# Fitting a minibinder to a helical patch on a sulfur transferase

How do you cover a patch of greasy side chains when charges and hydroxyl groups lie all around it? A binder has to push water off the nonpolar surface without leaving the polar groups stranded. That is the problem posed by this largely helical site on a TIGR01244 family sulfur transferase from Alteromonadaceae, which an 84-residue minibinder meets with two helices.

Target sequence: MSIVNLNDHFSVSGELNKQQLSELIENGLTMLINVRPDNETDQQKTSREWKLLCDSLGVSYQHIPVNSGCYAKQQIALFKQVLEQQNGLVHCFCRSGTRAAHLWALSQKEQSSFQQLQRICSSKGYDLSAIKDYFAD

Starting binder: NSSSAPPGSPAGRAARRERYRAALPIFERHIARLIRLRVRLIAQIGSGSVSGGAAEEAEARLAIVQEFIVLFRREAAKLRRKLA

Predicted structure:
Amino acid sequence: MSIVNLNDHFSVSGELNKQQLSELIENGLTMLINVRPDNETDQQKTSREWKLLCDSLGVSYQHIPVNSGCYAKQQIALFKQVLEQQNGLVHCFCRSGTRAAHLWALSQKEQSSFQQLQRICSSKGYDLSAIKDYFAD
Amino acid sequence: NSSSAPPGSPAGRAARRERYRAALPIFERHIARLIRLRVRLIAQIGSGSVSGGAAEEAEARLAIVQEFIVLFRREAAKLRRKLA
Repeated sequence: MSIVNLNDHFSVSGELNKQQLSELIENGLTMLINVRPDNETDQQKTSREWKLLCDSLGVSYQHIPVNSGCYAKQQIALFKQVLEQQNGLVHCFCRSGTRAAHLWALSQKEQSSFQQLQRICSSKGYDLSAIKDYFAD
Repeated sequence: NSSSAPPGSPAGRAARRERYRAALPIFERHIARLIRLRVRLIAQIGSGSVSGGAAEEAEARLAIVQEFIVLFRREAAKLRRKLA
């Protein structure tokens, strides 16, 4: 899975290997957000393992586990808060990057329309149709 | 915006060199931090001040630290060659 920049300060992917993590650090990574629940696949690095790695590398780490299509207001608020606290690159991953892109778009709801966010995300391979109803207000 | 310039053009080459110049000190800072952490972890493990699960965690951290020192030194060396 490749790293996909949704803007100059935020990127998404599937699960990272160490070369991809090194690339993110090269680009100024300050915060890694894992939105993948533990134990989705047998070979998955756990959130505890990710935290140990990030702590060792001096990168901030946040685990916000979500299931596809199930984004609670509290999860969206925490995601937005985490983004607002960072001055460097923030990266978010799940299995494919789709949940990460969904949470990013939901966190941008007050600054951008659904149409604008869908245009950005779909041009980069992420469809936001499943979260359109979150923008209905 | 640097992605819009052809890679072989003067603008594309200048953008790549600027990225390399910006990245090198980032790796150097991380390497320095990792080396300081390695010293602390070796001392902690060698003194016996931790035991059981805490010792296992300290050894796991040391393994990570040593792996990334190697990786980041390789990346920094690549960047130095590209800037030479």

Every structure and outcome here is a computer prediction, unconfirmed by experiment. Each trial alters the running best, initially the starting binder, and only improvements carry forward.

## 1. Arg33 to Gln, Glu67 to Lys

In simulations of the complex, the variant with Arg33 to Gln and Glu67 to Lys is predicted to bind far less favorably than the running best. Arg33, on the binder's first helix, hydrogen-bonds to the backbone of target Asp55 and Ser56, while Glu67, on the second, forms a salt bridge with target Lys18. The variant has no reliable placement. Setting lysine against lysine is a plausible cost, but this trial cannot separate the substitutions.

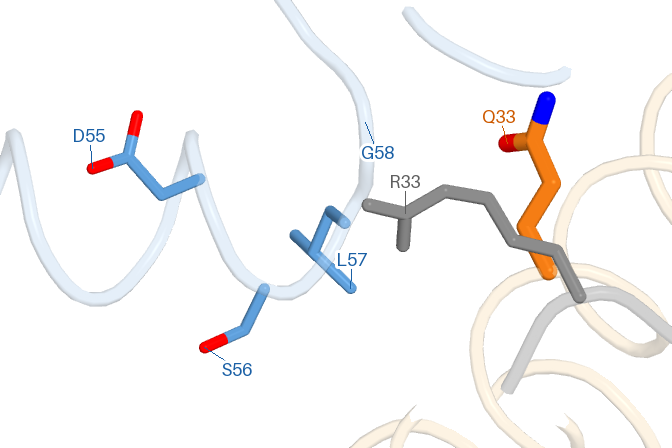
Arg33 (gray) to Gln (orange), overlaid on the earlier pose, with target Asp55, Ser56, Leu57 and Gly58 in blue. Here and below, any dashes link polar atoms that lie close in one sampled model; a bond that most other predictions lack is treated as absent in the text.

## 2. Ile64 to Leu

The model says Ile64 to Leu weakens the interface. The isoleucine rests against target Leu52 and Leu53, and with leucine the docking becomes uncertain. Since the two are isomers, shape probably matters here as well as greasiness.

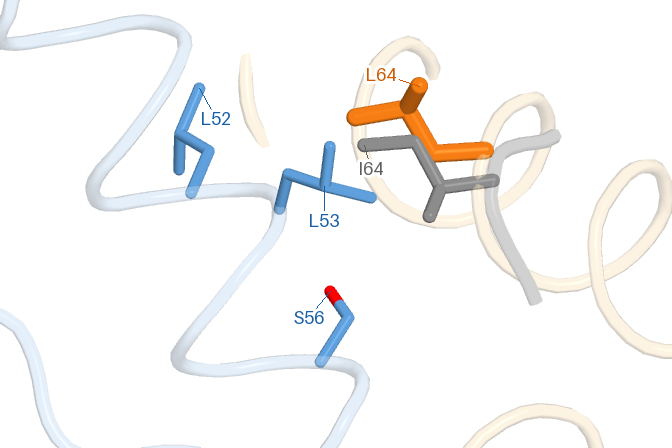
Ile64 to Leu, with target Leu52, Leu53 and Ser56.

## 3. Ile64 to Lys

Predicted binding after Ile64 to Lys moves sharply downward, and no dependable pose emerges. Lysine changes the shape and would also bring a charge against the target's leucines, which may explain the larger loss.

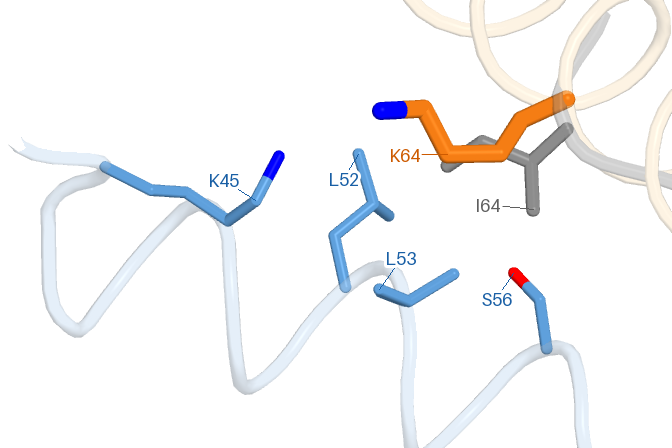
Ile64 to Lys, overlaid on the earlier pose, with target Lys45, Leu52, Leu53 and Ser56.

## 4. Arg33 to Gln, Arg80 to Lys

Pairing Arg33 to Gln with Arg80 to Lys makes modelled binding less favorable and the pose uncertain. Binder Arg80 has no steady target contact, so suspicion falls on losing Arg33's hydrogen bonds. The drop is milder than in trial 1, suggesting that Glu67 to Lys does its own damage there.

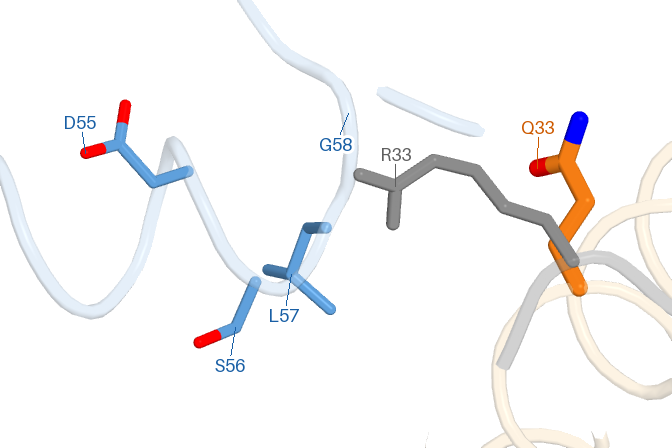
Arg33 to Gln, with target Asp55 through Gly58.

## 5. Leu37 to Ile

According to the model, Leu37 to Ile weakens the interface. The leucine lies against target Ser56, and the variant cannot be placed reliably. Isoleucine branches closer to the backbone, which may sit poorly at this point in the first helix.

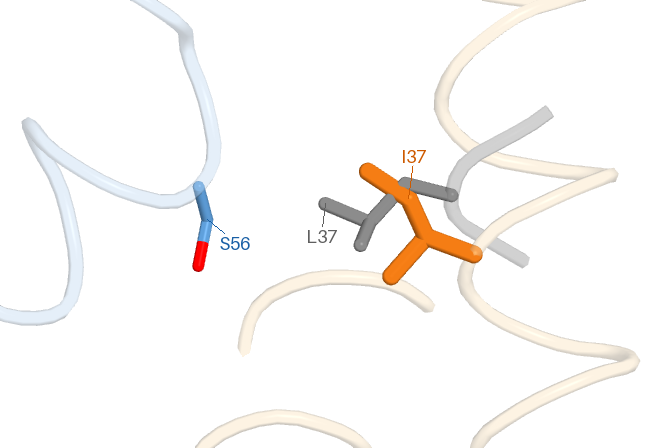
Leu37 to Ile, with target Ser56.

## 6. Ala23 to Leu

Computed binding falls after Ala23 to Leu. The small first-helix alanine touches target Glu26. A larger, purely nonpolar group may be an awkward neighbor for that acid, though the variant's pose is too uncertain to show it.

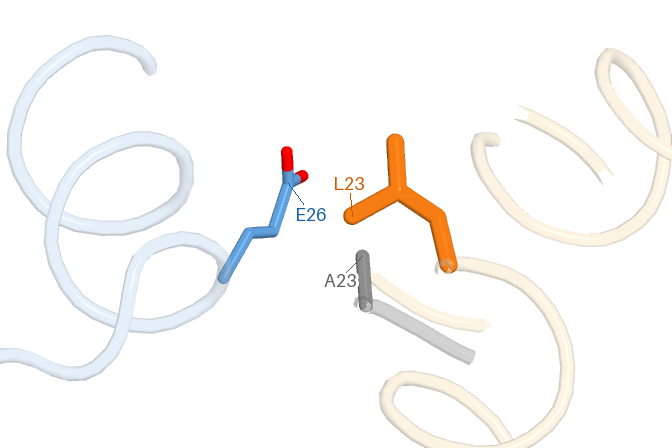
Ala23 to Leu, with target Glu26.

## 7. His30 to Tyr, Leu71 to Ile

With His30 to Tyr and Leu71 to Ile, the variant is expected to bind about as favorably as the running best. Tyrosine keeps histidine's contact with target Ile25 but loses its hydrogen bond to the backbone of target Leu57. Position 71 shifts from target Ser22 to Lys18, and binder Ile26 leaves target Ile25. These changes may be minor or may cancel, and neither substitution is kept.

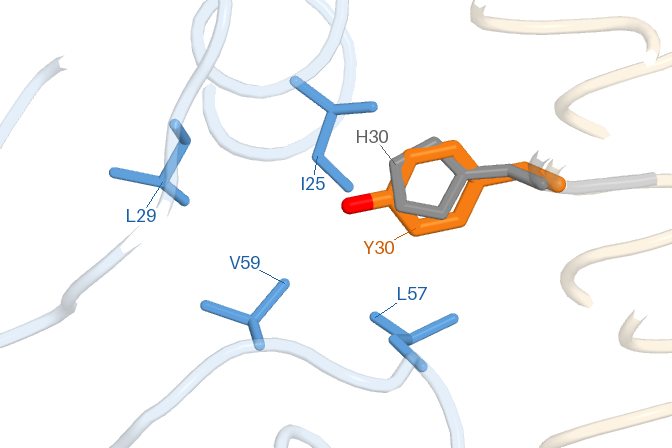
His30 to Tyr, with target Ile25, Leu29, Leu57 and Val59.

## 8. Glu57 to Tyr

The model finds that Glu57 to Tyr weakens the interface. This second-helix position still touches target Leu52 and gains a hydrogen bond to target Asp55, while binder Ile26 loses target Ile25. The contacts do not clearly explain the decline, but removing a negative charge near target Arg48 could contribute.

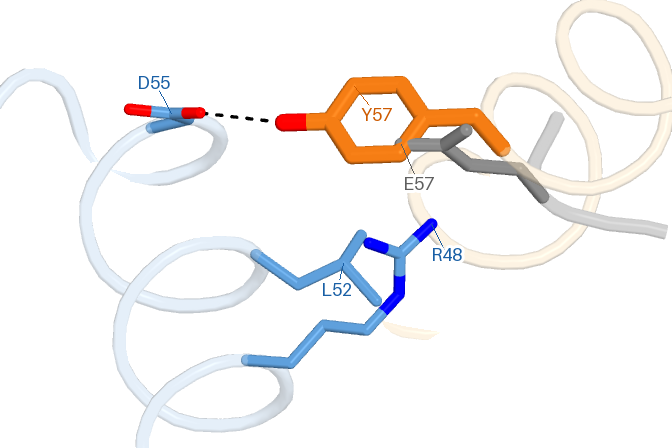
Glu57 to Tyr, with target Arg48, Leu52 and Asp55.

## 9. Pro6 to Ser, Leu37 to Glu, Glu75 to Arg

After Pro6 to Ser, Leu37 to Glu and Glu75 to Arg, predicted binding stays about level. Arg75 turns a like-charge encounter with target Glu26 into a salt bridge, but Glu37 gives up leucine's contact with target Ser56, which binder Ile64 now touches. Binder Ile26 and Arg33 also let go of target Ile25 and Asp55, respectively, and loop position 6 remains uninvolved. Gains may be offsetting losses, and the starting binder stays the running best.

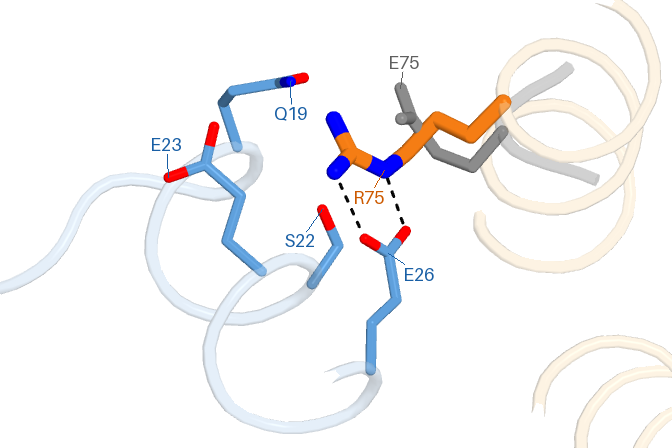
Glu75 to Arg, with target Gln19, Ser22, Glu23 and Glu26.

## 10. Arg61 to Gln

In simulations, the Arg61 to Gln variant is predicted to bind more favorably, and it becomes the running best. From the second helix, glutamine preserves the contact with target Leu52 and adds a hydrogen bond to target Ser56. The shorter, neutral side chain seems well matched to a spot where a leucine adjoins a hydroxyl.

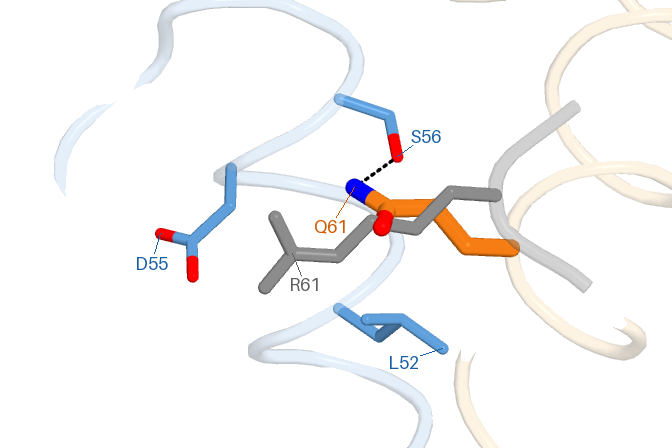
Arg61 to Gln, with target Leu52, Asp55 and Ser56.

## 11. Phe68 to Trp

The model says Phe68 to Trp strengthens the interface, so it carries forward. The phenylalanine already spans both target helices, touching Lys18, Leu21, Leu53 and Leu57. Tryptophan keeps those neighbors and reaches target Ser22 too, probably covering this largely nonpolar surface more fully.

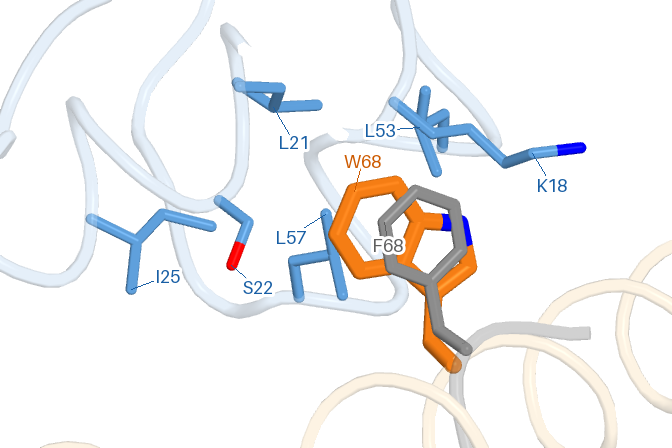
Phe68 to Trp, with target Lys18, Leu21, Ser22, Ile25, Leu53 and Leu57.

## 12. Ala23 to Gln, Phe27 to Leu, Phe72 to Leu

After Ala23 to Gln, Phe27 to Leu and Phe72 to Leu, computed binding rises, and all three are kept. Positions 23 and 27 still meet target Glu26, and Gln23 adds a hydrogen bond to target Asn27, something the leucine side chain of trial 6 cannot offer. Leu72 withdraws from target Ile25 and Leu57 and only grazes Ser22, while binder Trp68 picks up target Ile25 and binder Arg33 reaches target Gly58. The credit belongs to the combination.

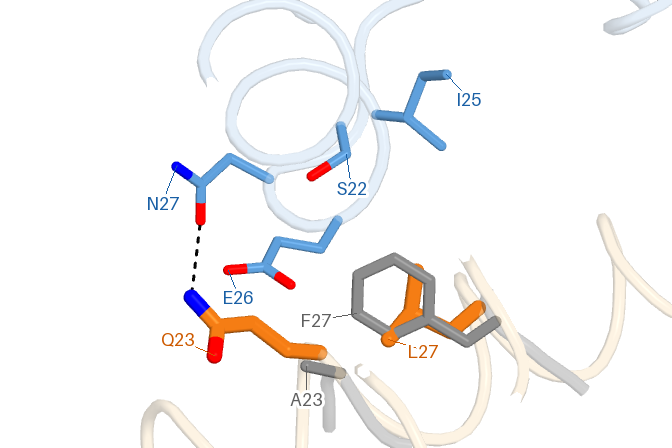
Ala23 to Gln and Phe27 to Leu, with target Ser22, Ile25, Glu26 and Asn27.

## 13. Leu34 to Phe

The Leu34 to Phe variant is predicted to bind far less favorably than the running best. The first-helix leucine nestles against target Leu57, as does binder Trp68. No trustworthy pose remains, perhaps because there is no room for another ring.

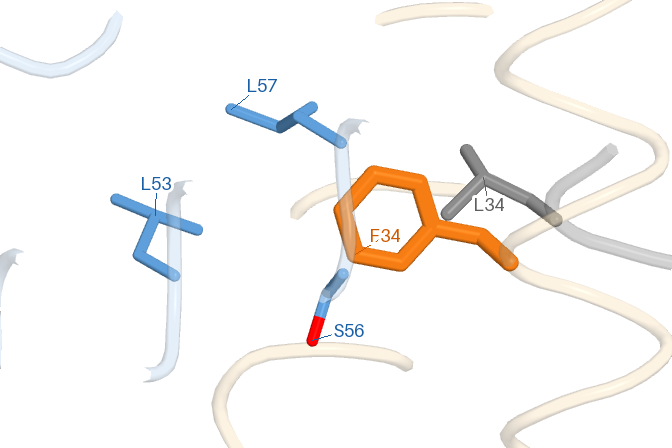
Leu34 to Phe, with target Leu53, Ser56 and Leu57.

## 14. Arg33 to His, Leu37 to Trp

Together, Arg33 to His and Leu37 to Trp strengthen the modelled interface and join the running best. His33 keeps the hydrogen bond to target Asp55's backbone, drops the one to Ser56 and lies along Ser56, Leu57 and Gly58. Trp37 covers target Asp55 as well as Ser56.

Elsewhere, binder Leu34 gains target Ser56 and binder Leu71 gains target Ser22, while Gln61 loses its hydrogen bond and Ile64 leaves target Leu52. Broader coverage of the target helix's end may outweigh those losses, though neither substitution is tested alone.

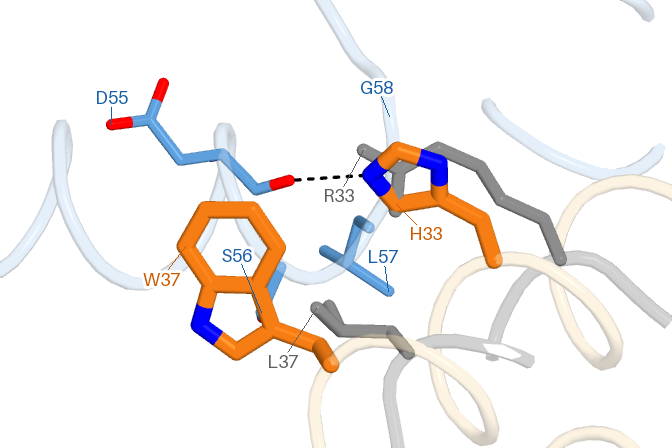
Arg33 to His and Leu37 to Trp, with target Asp55 through Gly58.

## 15. Glu57 to Arg, Glu67 to Tyr, Leu71 to Ile

After Glu57 to Arg, Glu67 to Tyr and Leu71 to Ile, predicted binding drops steeply and the docking becomes unreliable. In the running best, Glu57 and Glu67 form salt bridges with target Arg48 and Lys18, respectively, and Leu71 touches target Lys18 and Ser22. Since Ile71 is part of the tolerated pair in trial 7, the lost charge pairing is the likelier cause.

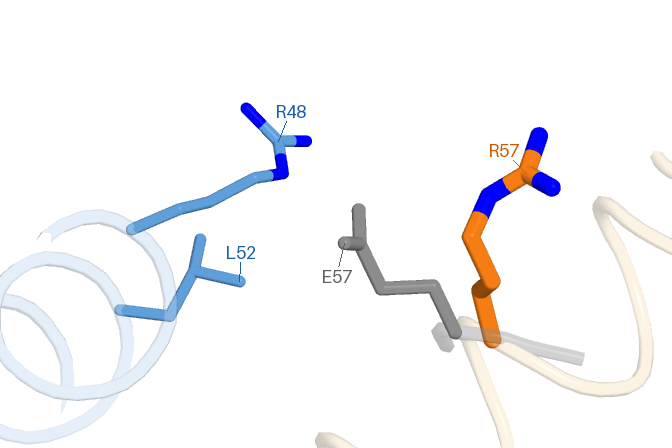
Glu57 to Arg, overlaid on the earlier pose, with target Arg48 and Leu52.

## 16. Gln61 to Phe

In simulations, the Gln61 to Phe variant is predicted to bind far less favorably. The glutamine leans on target Leu52, yet a greasier side chain yields no convincing pose. A rigid ring may crowd a space that flexible glutamine, and earlier arginine, can fit.

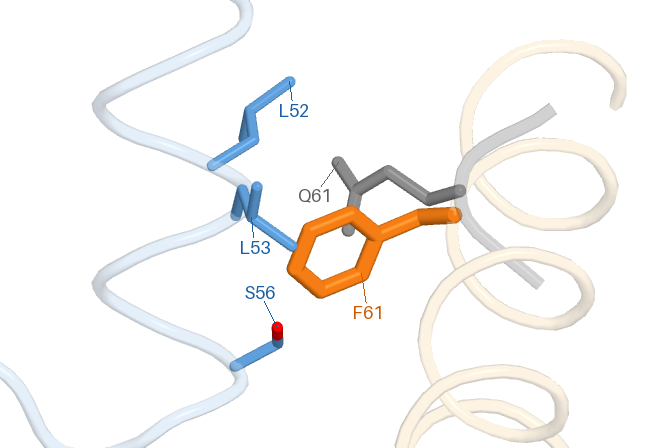
Gln61 to Phe, with target Leu52, Leu53 and Ser56.

## 17. Ser49 to Ala

The model says Ser49 to Ala leaves the interface essentially intact, and it is not kept. Neither side chain steadily reaches the target from this binder loop. Binder Leu71 loses touch with target Ser22 at no evident cost.

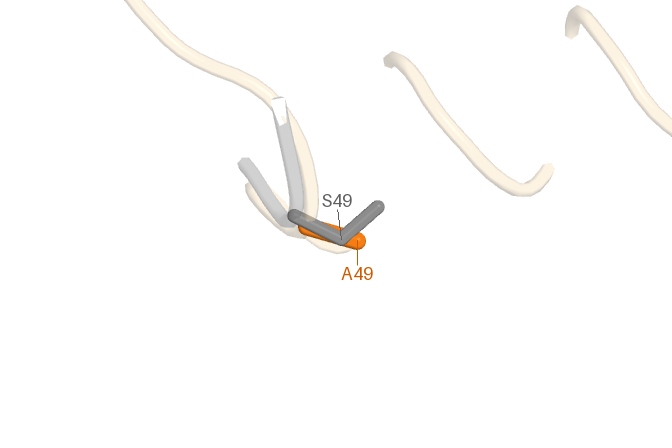
Ser49 to Ala, with no target residue close enough to draw.

## The resulting design

The best design comes from trial 14 and is predicted to bind far better than the start. It carries the new residues Gln23, Leu27, His33, Trp37, Gln61, Trp68 and Leu72.

Final binder: NSSSAPPGSPAGRAARRERYRAQLPILERHIAHLIRWRVRLIAQIGSGSVSGGAAEEAEAQLAIVQEWIVLLRREAAKLRRKLA

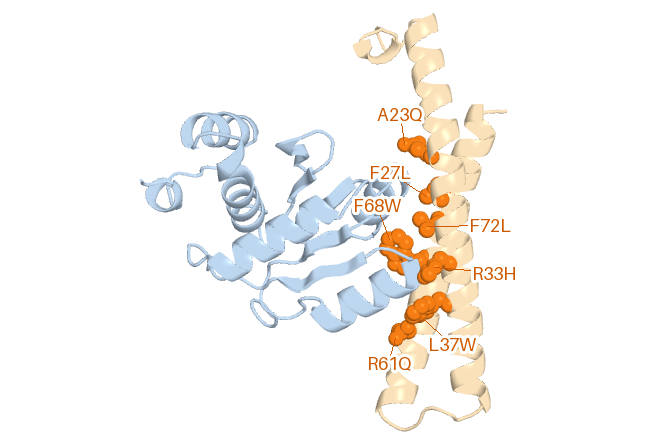
The final complex, with the target pale blue, the binder pale orange and side chains changed from the start as orange spheres.

## What this target wants

At the center, the predictions favor a large aromatic at binder position 68, spanning target Leu21, Leu53 and Leu57, with leucine at 34. They also favor isoleucine at 64, though its tests precede the loss of its contacts.

Around that center, they favor glutamine at 61 and acids at 57 and 67, facing target Arg48 and Lys18. Binder His30 links target Ile25 to the Leu57 backbone. His33 and Trp37 are favored as a pair over target Asp55 and Ser56, and the hydrogen-bonding Gln23 in company with Leu27 and Leu72.

The predictions argue against phenylalanine at binder positions 34 and 61, lysine or leucine at 64, isoleucine at 37, leucine at 23, and giving up the acids that face the target's positive charges.